# Mutations at a nanobody interface with a postulated sigma factor decoy

The target was a postulated decoy of host sigma70 or sigmaS, possibly one domain of it: MSRRQNMERWSGVVTSSIKPVATVVKEVVEETPVKTQTIVSLSDEELEHRRRANQIEFDLRIARSYNSKNDDARSRNLQFALTLSDWTSLMSQPTCLYSGKVFSSRGDSPNSRTMERINPMLGYTPENTIAVTKAANSEKSSLDAFMKGSVILPEVKLKLLRKAAYQIEKQLKIKG

The starting nanobody, numbered sequentially like the target, was: EVQLVESGGGLVQAGGSLRLSCVASGITYKLVYMAWYRQPPGNERDWVATILGGLTFYADSVKGRFTVSRDNAKNTLYLQMNSLEPEDTATYYCWDRRNVIWGQGTLVTVSS

Backbone model:
């Protein structure tokens, strides 16, 4: 009933108040005269055309962002192993995996959707790619940059990371 | 057709436990990214927990009390809920990223 409409609301595909109330309409239309039925069909056709137009716009938005990310990954020599279906799923993720926040539809908001590689040493694959807010991605990128840097010796990086992990573990115990 | 069906909800006293199940049917493949959400009465749907491969993630409000797990052989996602509080009262939904589908929900009511 409302769950499919909630999913569409979360994805931002449909902003209309149009609901599938036509679940019982079939029986009402059955005895309608041809002219009256034509009028009802035109109304149903308008609703169908609106829904189709909205779907096309969503599909175009998905396709444009998919191509853009693929081009970006290629320019960085990163594996891009996501199908369009995978990408559509990521664009439909309701909340940021790292922060739990709902995504904003505004492109330059801290809560804007972006795609994140959990392990920055791997490419874009279904298991390594998640949707996160721009803010969460920005925060994580500092760790990624630390891991990629070459000024700090690897064994010293490990020591620093162990100290950081210990601090976080203590904070979690205090809260838990 | 791929479907998610939640079960295991019910009425429970504060401090009690429940185990929710979400059975995925109509597929022959493994679902990698699945999540639990909940919708308290009169409120928006909130994220609860996610499982991604072998990784698990939890909202702060449930951390330490709830555990998400999965049985791949049965295509079933679980949510073990312990130390339940009245604020945990909600309809709990299962969500699957691959198919972009929700289950129908299972109601959990926690009484004082």
């Amino acid at each position: 009933m409302s769950r499919r409409q909630n999913m569409e609301r979360w994805s931002g595909v449909v902003t209309s108040s149009i609901k599938p109330v036509a679940t019982v309409v079939k029986e009402v239309v059955e005895e309608t005269p041809v002219k009256t039925q034509t009028i009802v069909s035109l109304s149903d056709e308008e609703l169908e055309h609106r829904r189709r137009a909205n779907q096309i716009e969503f599909d175009l938005r998905i396709a444009r962002s998919y191509n853009s990310k693929n081009d970006d990954a290629r320019s960085r020599n990163l594996q891009f192993a996501l199908t369009l279906s995978d990408w559509t799923s990521l664009m439909s993720q309701p909340t940021c995996l790292y922060s739990g926040k709902v995504f904003s539809s505004r492109g330059d908001s801290p809560n804007s959707r972006t795609m994140e590689r959990i392990n920055p040493m791997l490419g874009y694959t279904p298991e390594n790619t998640i949707a996160v807010t721009k803010a969460a991605n920005s925060e994580k990128s500092s760790l990624d940059a630390f891991m990629k840097g070459s000024v700090i010796l690897p064994e010293v990086k490990l020591k620093l990371l162990r100290k950081a992990a210990y601090q976080i573990e203590k904070q979690l115990k205090i809260k838990g | 057709e791929v479907q998610l069906v939640e079960s295991g909800g019910g009425l429970v006293q504060a401090g009690g436990s429940l185990r929710l199940s979400c059975v995925a049917s109509g597929i022959t493949y493994k679902l990698v990214y699945m999540a639990w959400y909940r919708q308290p009465p009169g409120n928006e749907r909130d994220w609860v927990a996610t499982i991604l491969g072998g990784l698990t993630f939890y909202a702060d409000s449930v951390k330490g009390r709830f555990t998400v797990s999965r049985d791949n052989a049965k295509n079933t996602l679980y949510l073990q809920m312990n130390s339940l509080e009245p604020e945990d009262t909600a309809t709990y939904y299962c969500w699957d990223r691959r198919n972009v589908i929700w289950g129908q929900g299972t109601l959990v009511t926690v009484s004082s």

All structures and binding effects described here were inferred by computation, not observed in experiments.

## The CDR loops and the target helix around S89

The first mutant, R97→W in CDR3, was predicted to be severely damaging. The binder's arginine had packed against target S89 and L90 and hydrogen-bonded to the backbone of P126 and T129, while its own backbone bonded to S89. With tryptophan, no reliable binding mode emerged. A rigid indole probably could not reproduce the long, polar reach that linked the target's helix to the neighbouring loop and strand.

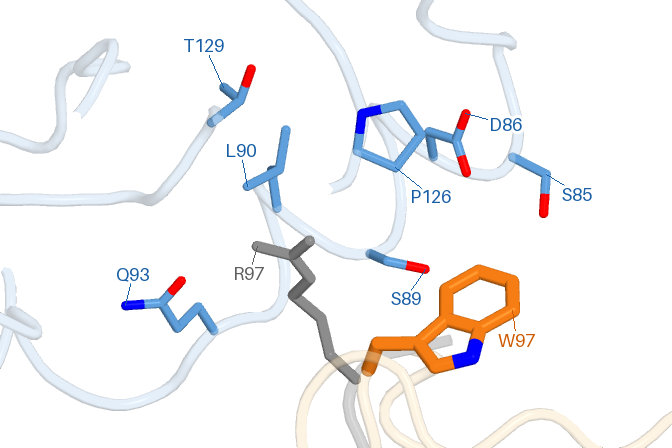
R97→W is overlaid on the earlier pose near target S89, L90, P126 and T129, with the old side chain gray, the new one orange and target residues blue. These views use one predicted model apiece and draw its polar contacts as dashes; the discussion ignores those that don't recur across predictions.

With L52→M in CDR2, predicted affinity decreased sharply. The leucine had only grazed target L97, I118, E127 and I130, yet the methionine mutant could not be placed with confidence. Such light contacts do not explain so large a loss, although a more flexible side chain may have been a disadvantage.

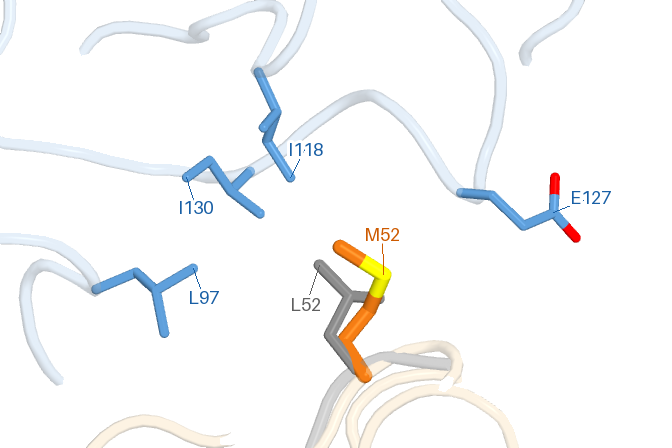
L52→M is superimposed on the earlier pose beside target L97, I118, E127 and I130.

The pair V32→I + V100→I was predicted to be advantageous and became the current lead. In CDR1, I32 packed against target E127, which valine had scarcely reached. In CDR3, I100 kept the contacts with target S89 and S92 and added T88. Each extra methylene plausibly improved the fit, but the pose also shifted, and neither mutation could be credited separately.

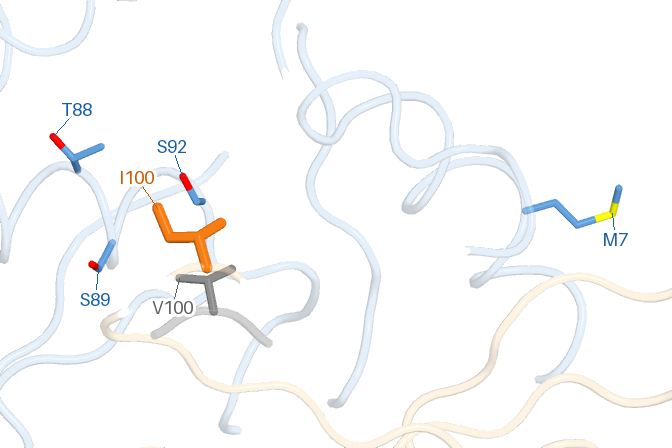
V100→I is shown with target M7, T88, S89 and S92.

F57→Y in CDR2 ranked about level with the current lead and was not kept. Phenylalanine had packed against target L97 and Y98; in a shifted pose, tyrosine retained only L97. The preserved ring apparently sufficed, and the hydroxyl brought no evident benefit.

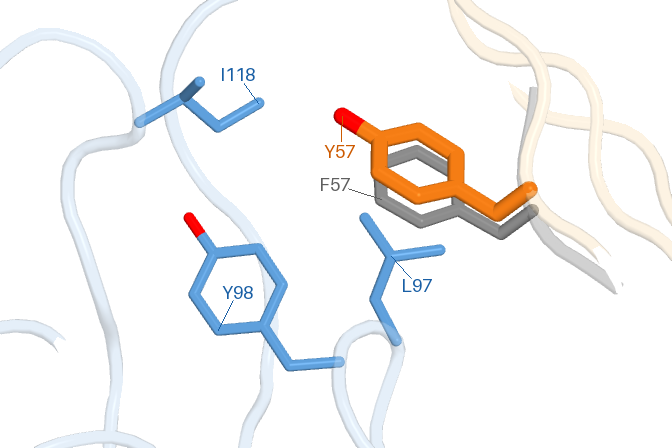
F57→Y is shown beside target L97, Y98 and I118.

Combining F57→L + R97→L was predicted to be highly damaging. No dependable complex was obtained. The binder had lost both the ring that lay against target L97 and Y98 and the guanidinium group suited to bonding with the P126 and T129 backbone. Either loss could have been responsible.

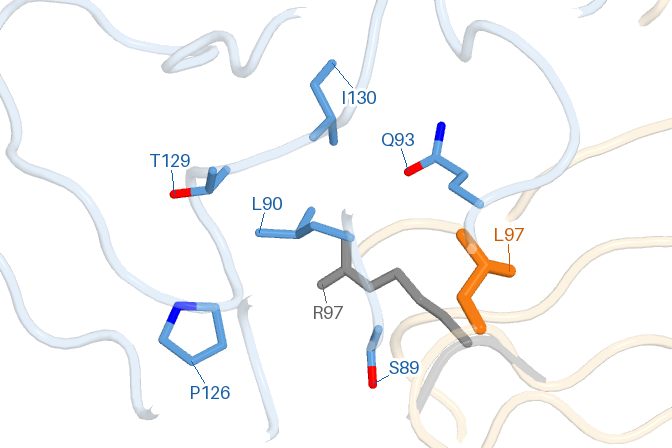
R97→L is overlaid on the earlier pose among target S89, L90, P126 and T129.

Predicted affinity increased with R98→S in CDR3, which was carried into the current lead. Both residues hydrogen-bonded to target S89 through their own backbone, so that bond did not need arginine. The pose shifted, perhaps because a small, uncharged side chain let the loop settle more easily, but the unchanged contact does not itself account for the gain.

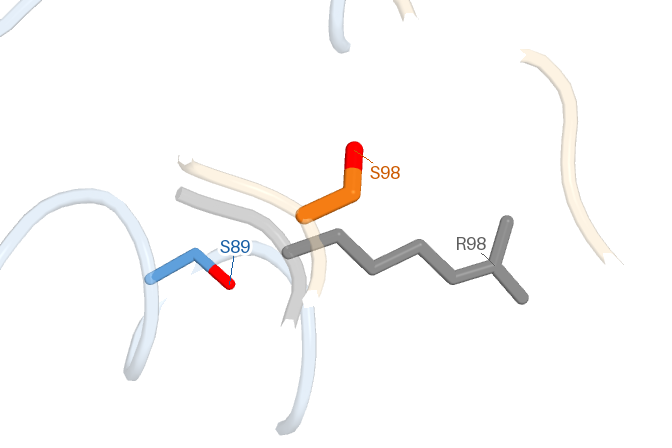
R98→S is shown next to target S89.

The mutant S98→V + I100→V ranked far worse. Binder S98 had bonded to target S89 and I100 had covered T88, S89 and S92; after the change, the binding mode was uncertain. Because the starting design had accommodated V100, the β-branched valine at 98 may have strained the loop, although it was not tested alone.

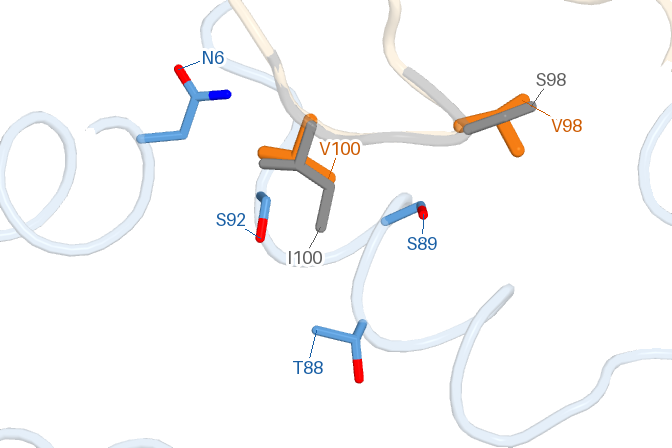
S98→V + I100→V is laid over the earlier pose near target N6, T88, S89 and S92.

## The loop around target L97 and the adjoining backbone site

Y58→L in CDR2 was predicted to be damaging. Neither residue made a persistent contact with the target, so the contacts offer no explanation. An indirect effect on the neighbouring binder residue F57 was possible.

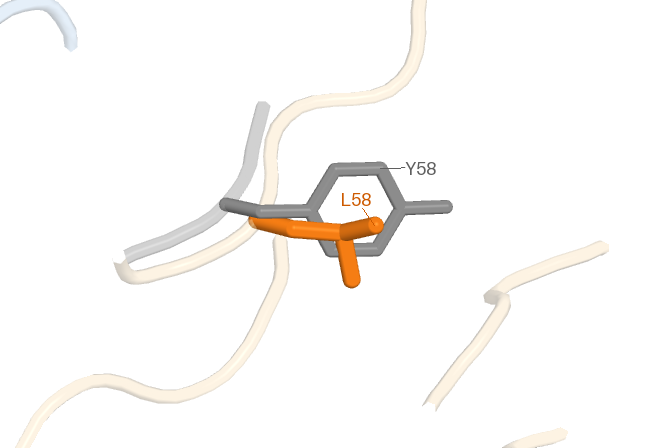
Y58→L is shown with no target residue near enough to draw.

F57→N brought a steep decrease in predicted affinity. The packing against target L97 and Y98 gave way to a complex that could not be modelled reliably. A small polar amide was presumably a poor replacement for a ring covering a hydrophobic leucine.

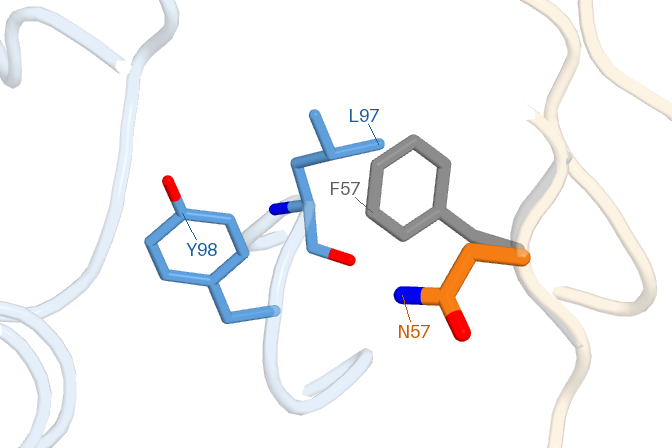
F57→N is superimposed on the earlier pose beside target L97 and Y98.

R97→I + I101→S, both in CDR3, ranked much worse and left the binder without a well-defined placement. Binder I101 had only brushed target N6, whereas R97 had bonded to the backbone of P126 and T129, which an isoleucine side chain cannot do. The arginine was the likelier cause, though the pair did not isolate it.

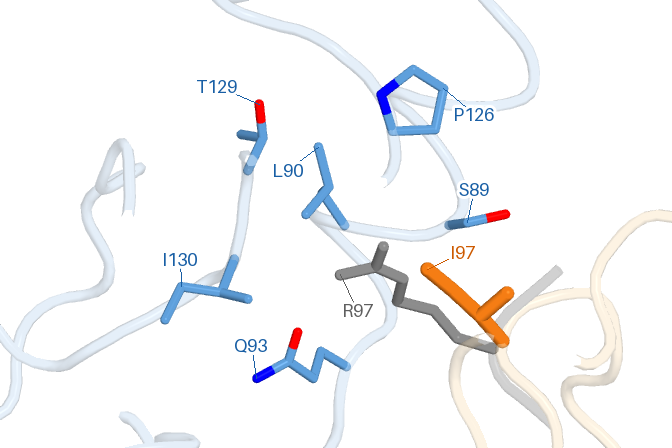
R97→I is overlaid on the earlier pose near target S89, L90, P126 and T129.

On its own, F57→L was predicted to be strongly damaging. Leucine still packed against target L97 but lost Y98. Tyrosine had lost that same contact without penalty, so the broad, flat ring seemed to matter more than reaching Y98. Hydrophobicity alone was apparently insufficient.

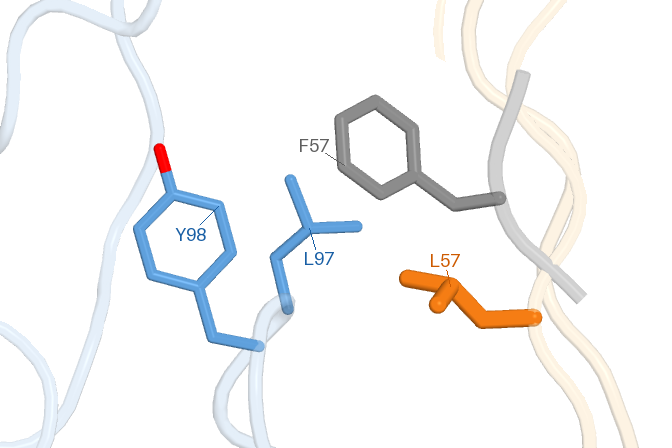
F57→L is shown against target L97 and Y98.

For R97→K, predicted affinity decreased greatly. Lysine preserved the positive charge, yet no trustworthy pose remained in place of the arginine's contacts with target S89, L90, P126 and T129. The site probably required the planar guanidinium group, which can donate hydrogen bonds to separate backbone carbonyls over a wider span than lysine's amine.

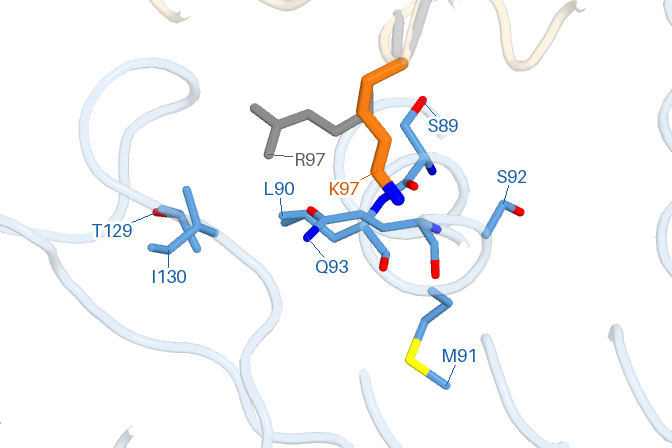
R97→K is laid over the earlier pose among target S89, L90, Q93 and T129.

## The patch around target I118 and I130 and the interface rim

L52→F was predicted to be advantageous and joined the current lead. Where leucine had made only glancing contacts, phenylalanine packed against target I118, E127, N128 and I130. A broad, rigid ring plausibly filled this partly hydrophobic patch in a way that neither leucine nor flexible methionine could.

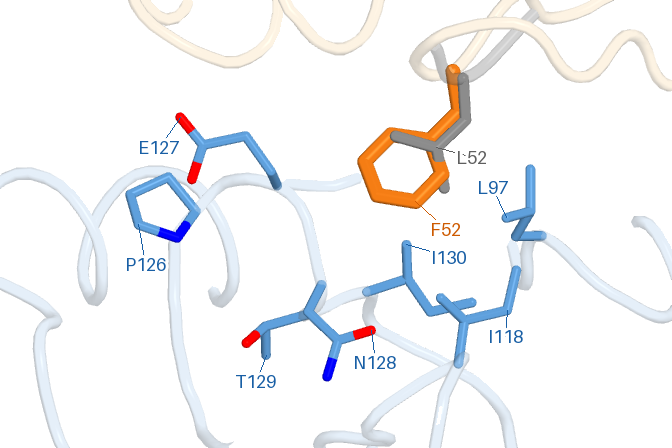
L52→F is shown with target L97, I118, E127, N128 and I130.

Y29→S + F57→Y was predicted to be tolerated, with no clear gain, and was not retained. Binder position 29 in CDR1 had no lasting target contact with either residue. At position 57, both rings packed against target L97, consistent with the earlier tolerance of tyrosine.

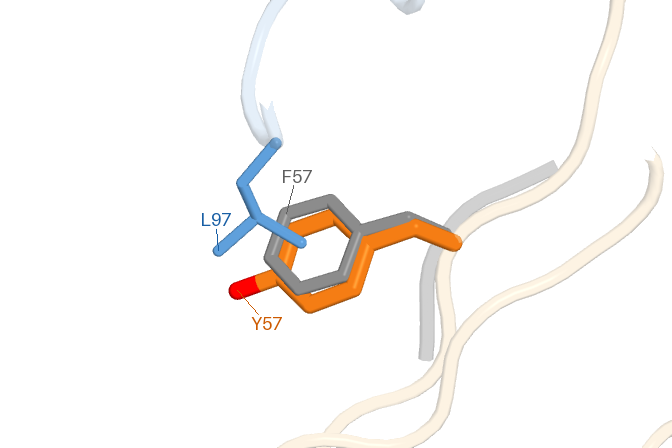
F57→Y is shown against target L97.

I100→E ranked far worse than the current lead. Glutamate nevertheless kept the packing against target T88, S89 and S92, formed a salt bridge with R3, and hydrogen-bonded to the side chain and backbone of S89. These added contacts do not explain the loss. Stripping water from a carboxylate may have cost more than the new bonds repaid.

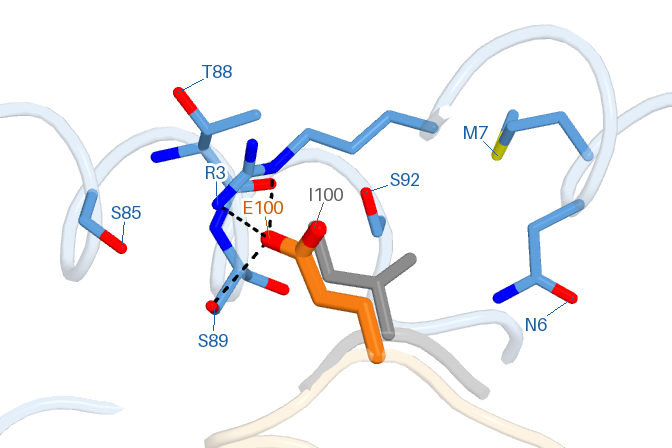
I100→E is shown with target R3, T88, S89 and S92.

Predicted affinity decreased with F52→V + L55→W in CDR2. Valine gave up the ring's packing against target I118, E127, N128 and I130, and only skimmed L97 and E127. Tryptophan packed against I118, which binder L55 had hardly reached, while binder Y29 gained target S85 and F57 regained Y98. These gains apparently did not compensate for the smaller residue at 52, although the two mutations were not separated.

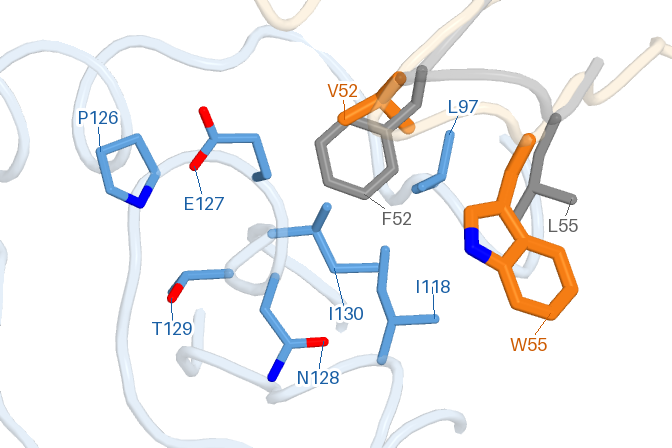
F52→V + L55→W is shown near target L97, I118, E127, N128 and I130.

Y58→L, now made in the lead containing F52, left predicted affinity essentially unchanged and was not adopted. Position 58 again had no stable target contact, while binder F52 gained packing against target L97. The earlier penalty may therefore have depended on the surrounding sequence.

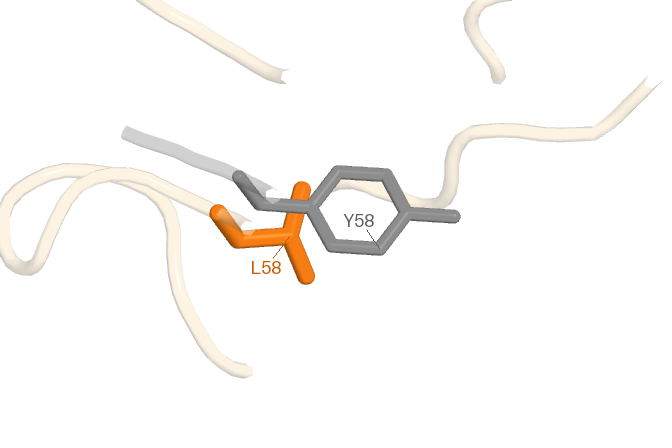
Y58→L is shown without target residues, none being close enough to draw.

## The interface as a whole

The best design carried V32→I + L52→F + R98→S + V100→I, had a confidently modelled interface and ranked far better than the start. Its sequence was: EVQLVESGGGLVQAGGSLRLSCVASGITYKLIYMAWYRQPPGNERDWVATIFGGLTFYADSVKGRFTVSRDNAKNTLYLQMNSLEPEDTATYYCWDRSNIIWGQGTLVTVSS

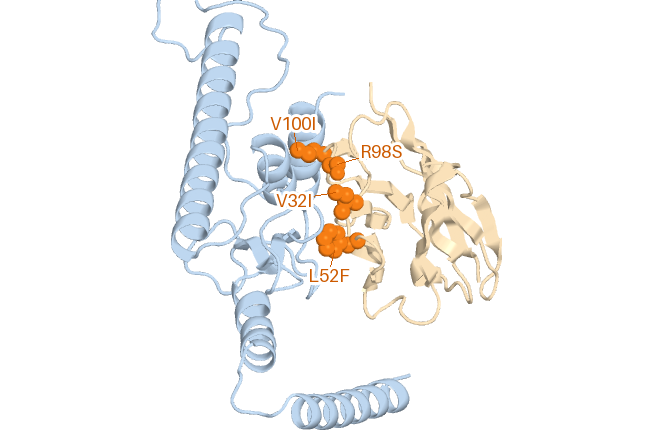
The whole final complex is shown with the target pale blue, the binder pale orange and the side chains differing from the start as orange spheres.

The predictions favored arginine at binder position 97, lying along the target's helix at S89 and L90 and bonding to the backbone of P126 and T129. Every mutant lacking it fared far worse, including the one with lysine. They also favored two aromatic rings in CDR2: phenylalanine at 52 against target I118, E127, N128 and I130, and phenylalanine or tyrosine at 57 against target L97. Serine suited binder position 98, whose backbone bonded to target S89. Isoleucines were favored as a pair at 32, against target P126 and E127, and at 100, against T88, S89 and S92.

The rest of the modelled interface was never mutated, so its preferences remained untested. Binder Y33 and Y37 hydrogen-bonded to target Q93 and T95, respectively. Binder W47, T50 and W95 packed along the target stretch from S92 to G100, and W102 bonded to target N6 and packed against P94.

The predictions argued against replacing the binder's R97, putting leucine or asparagine at 57, using methionine at 52, or placing glutamate at 100, even with a salt bridge available. Valine at 52 or 98 was also suspect, though each was tested only alongside another mutation. Overall, they favored a binder that kept its guanidinium anchor and met the nearby surface with well-fitted aromatic and aliphatic side chains.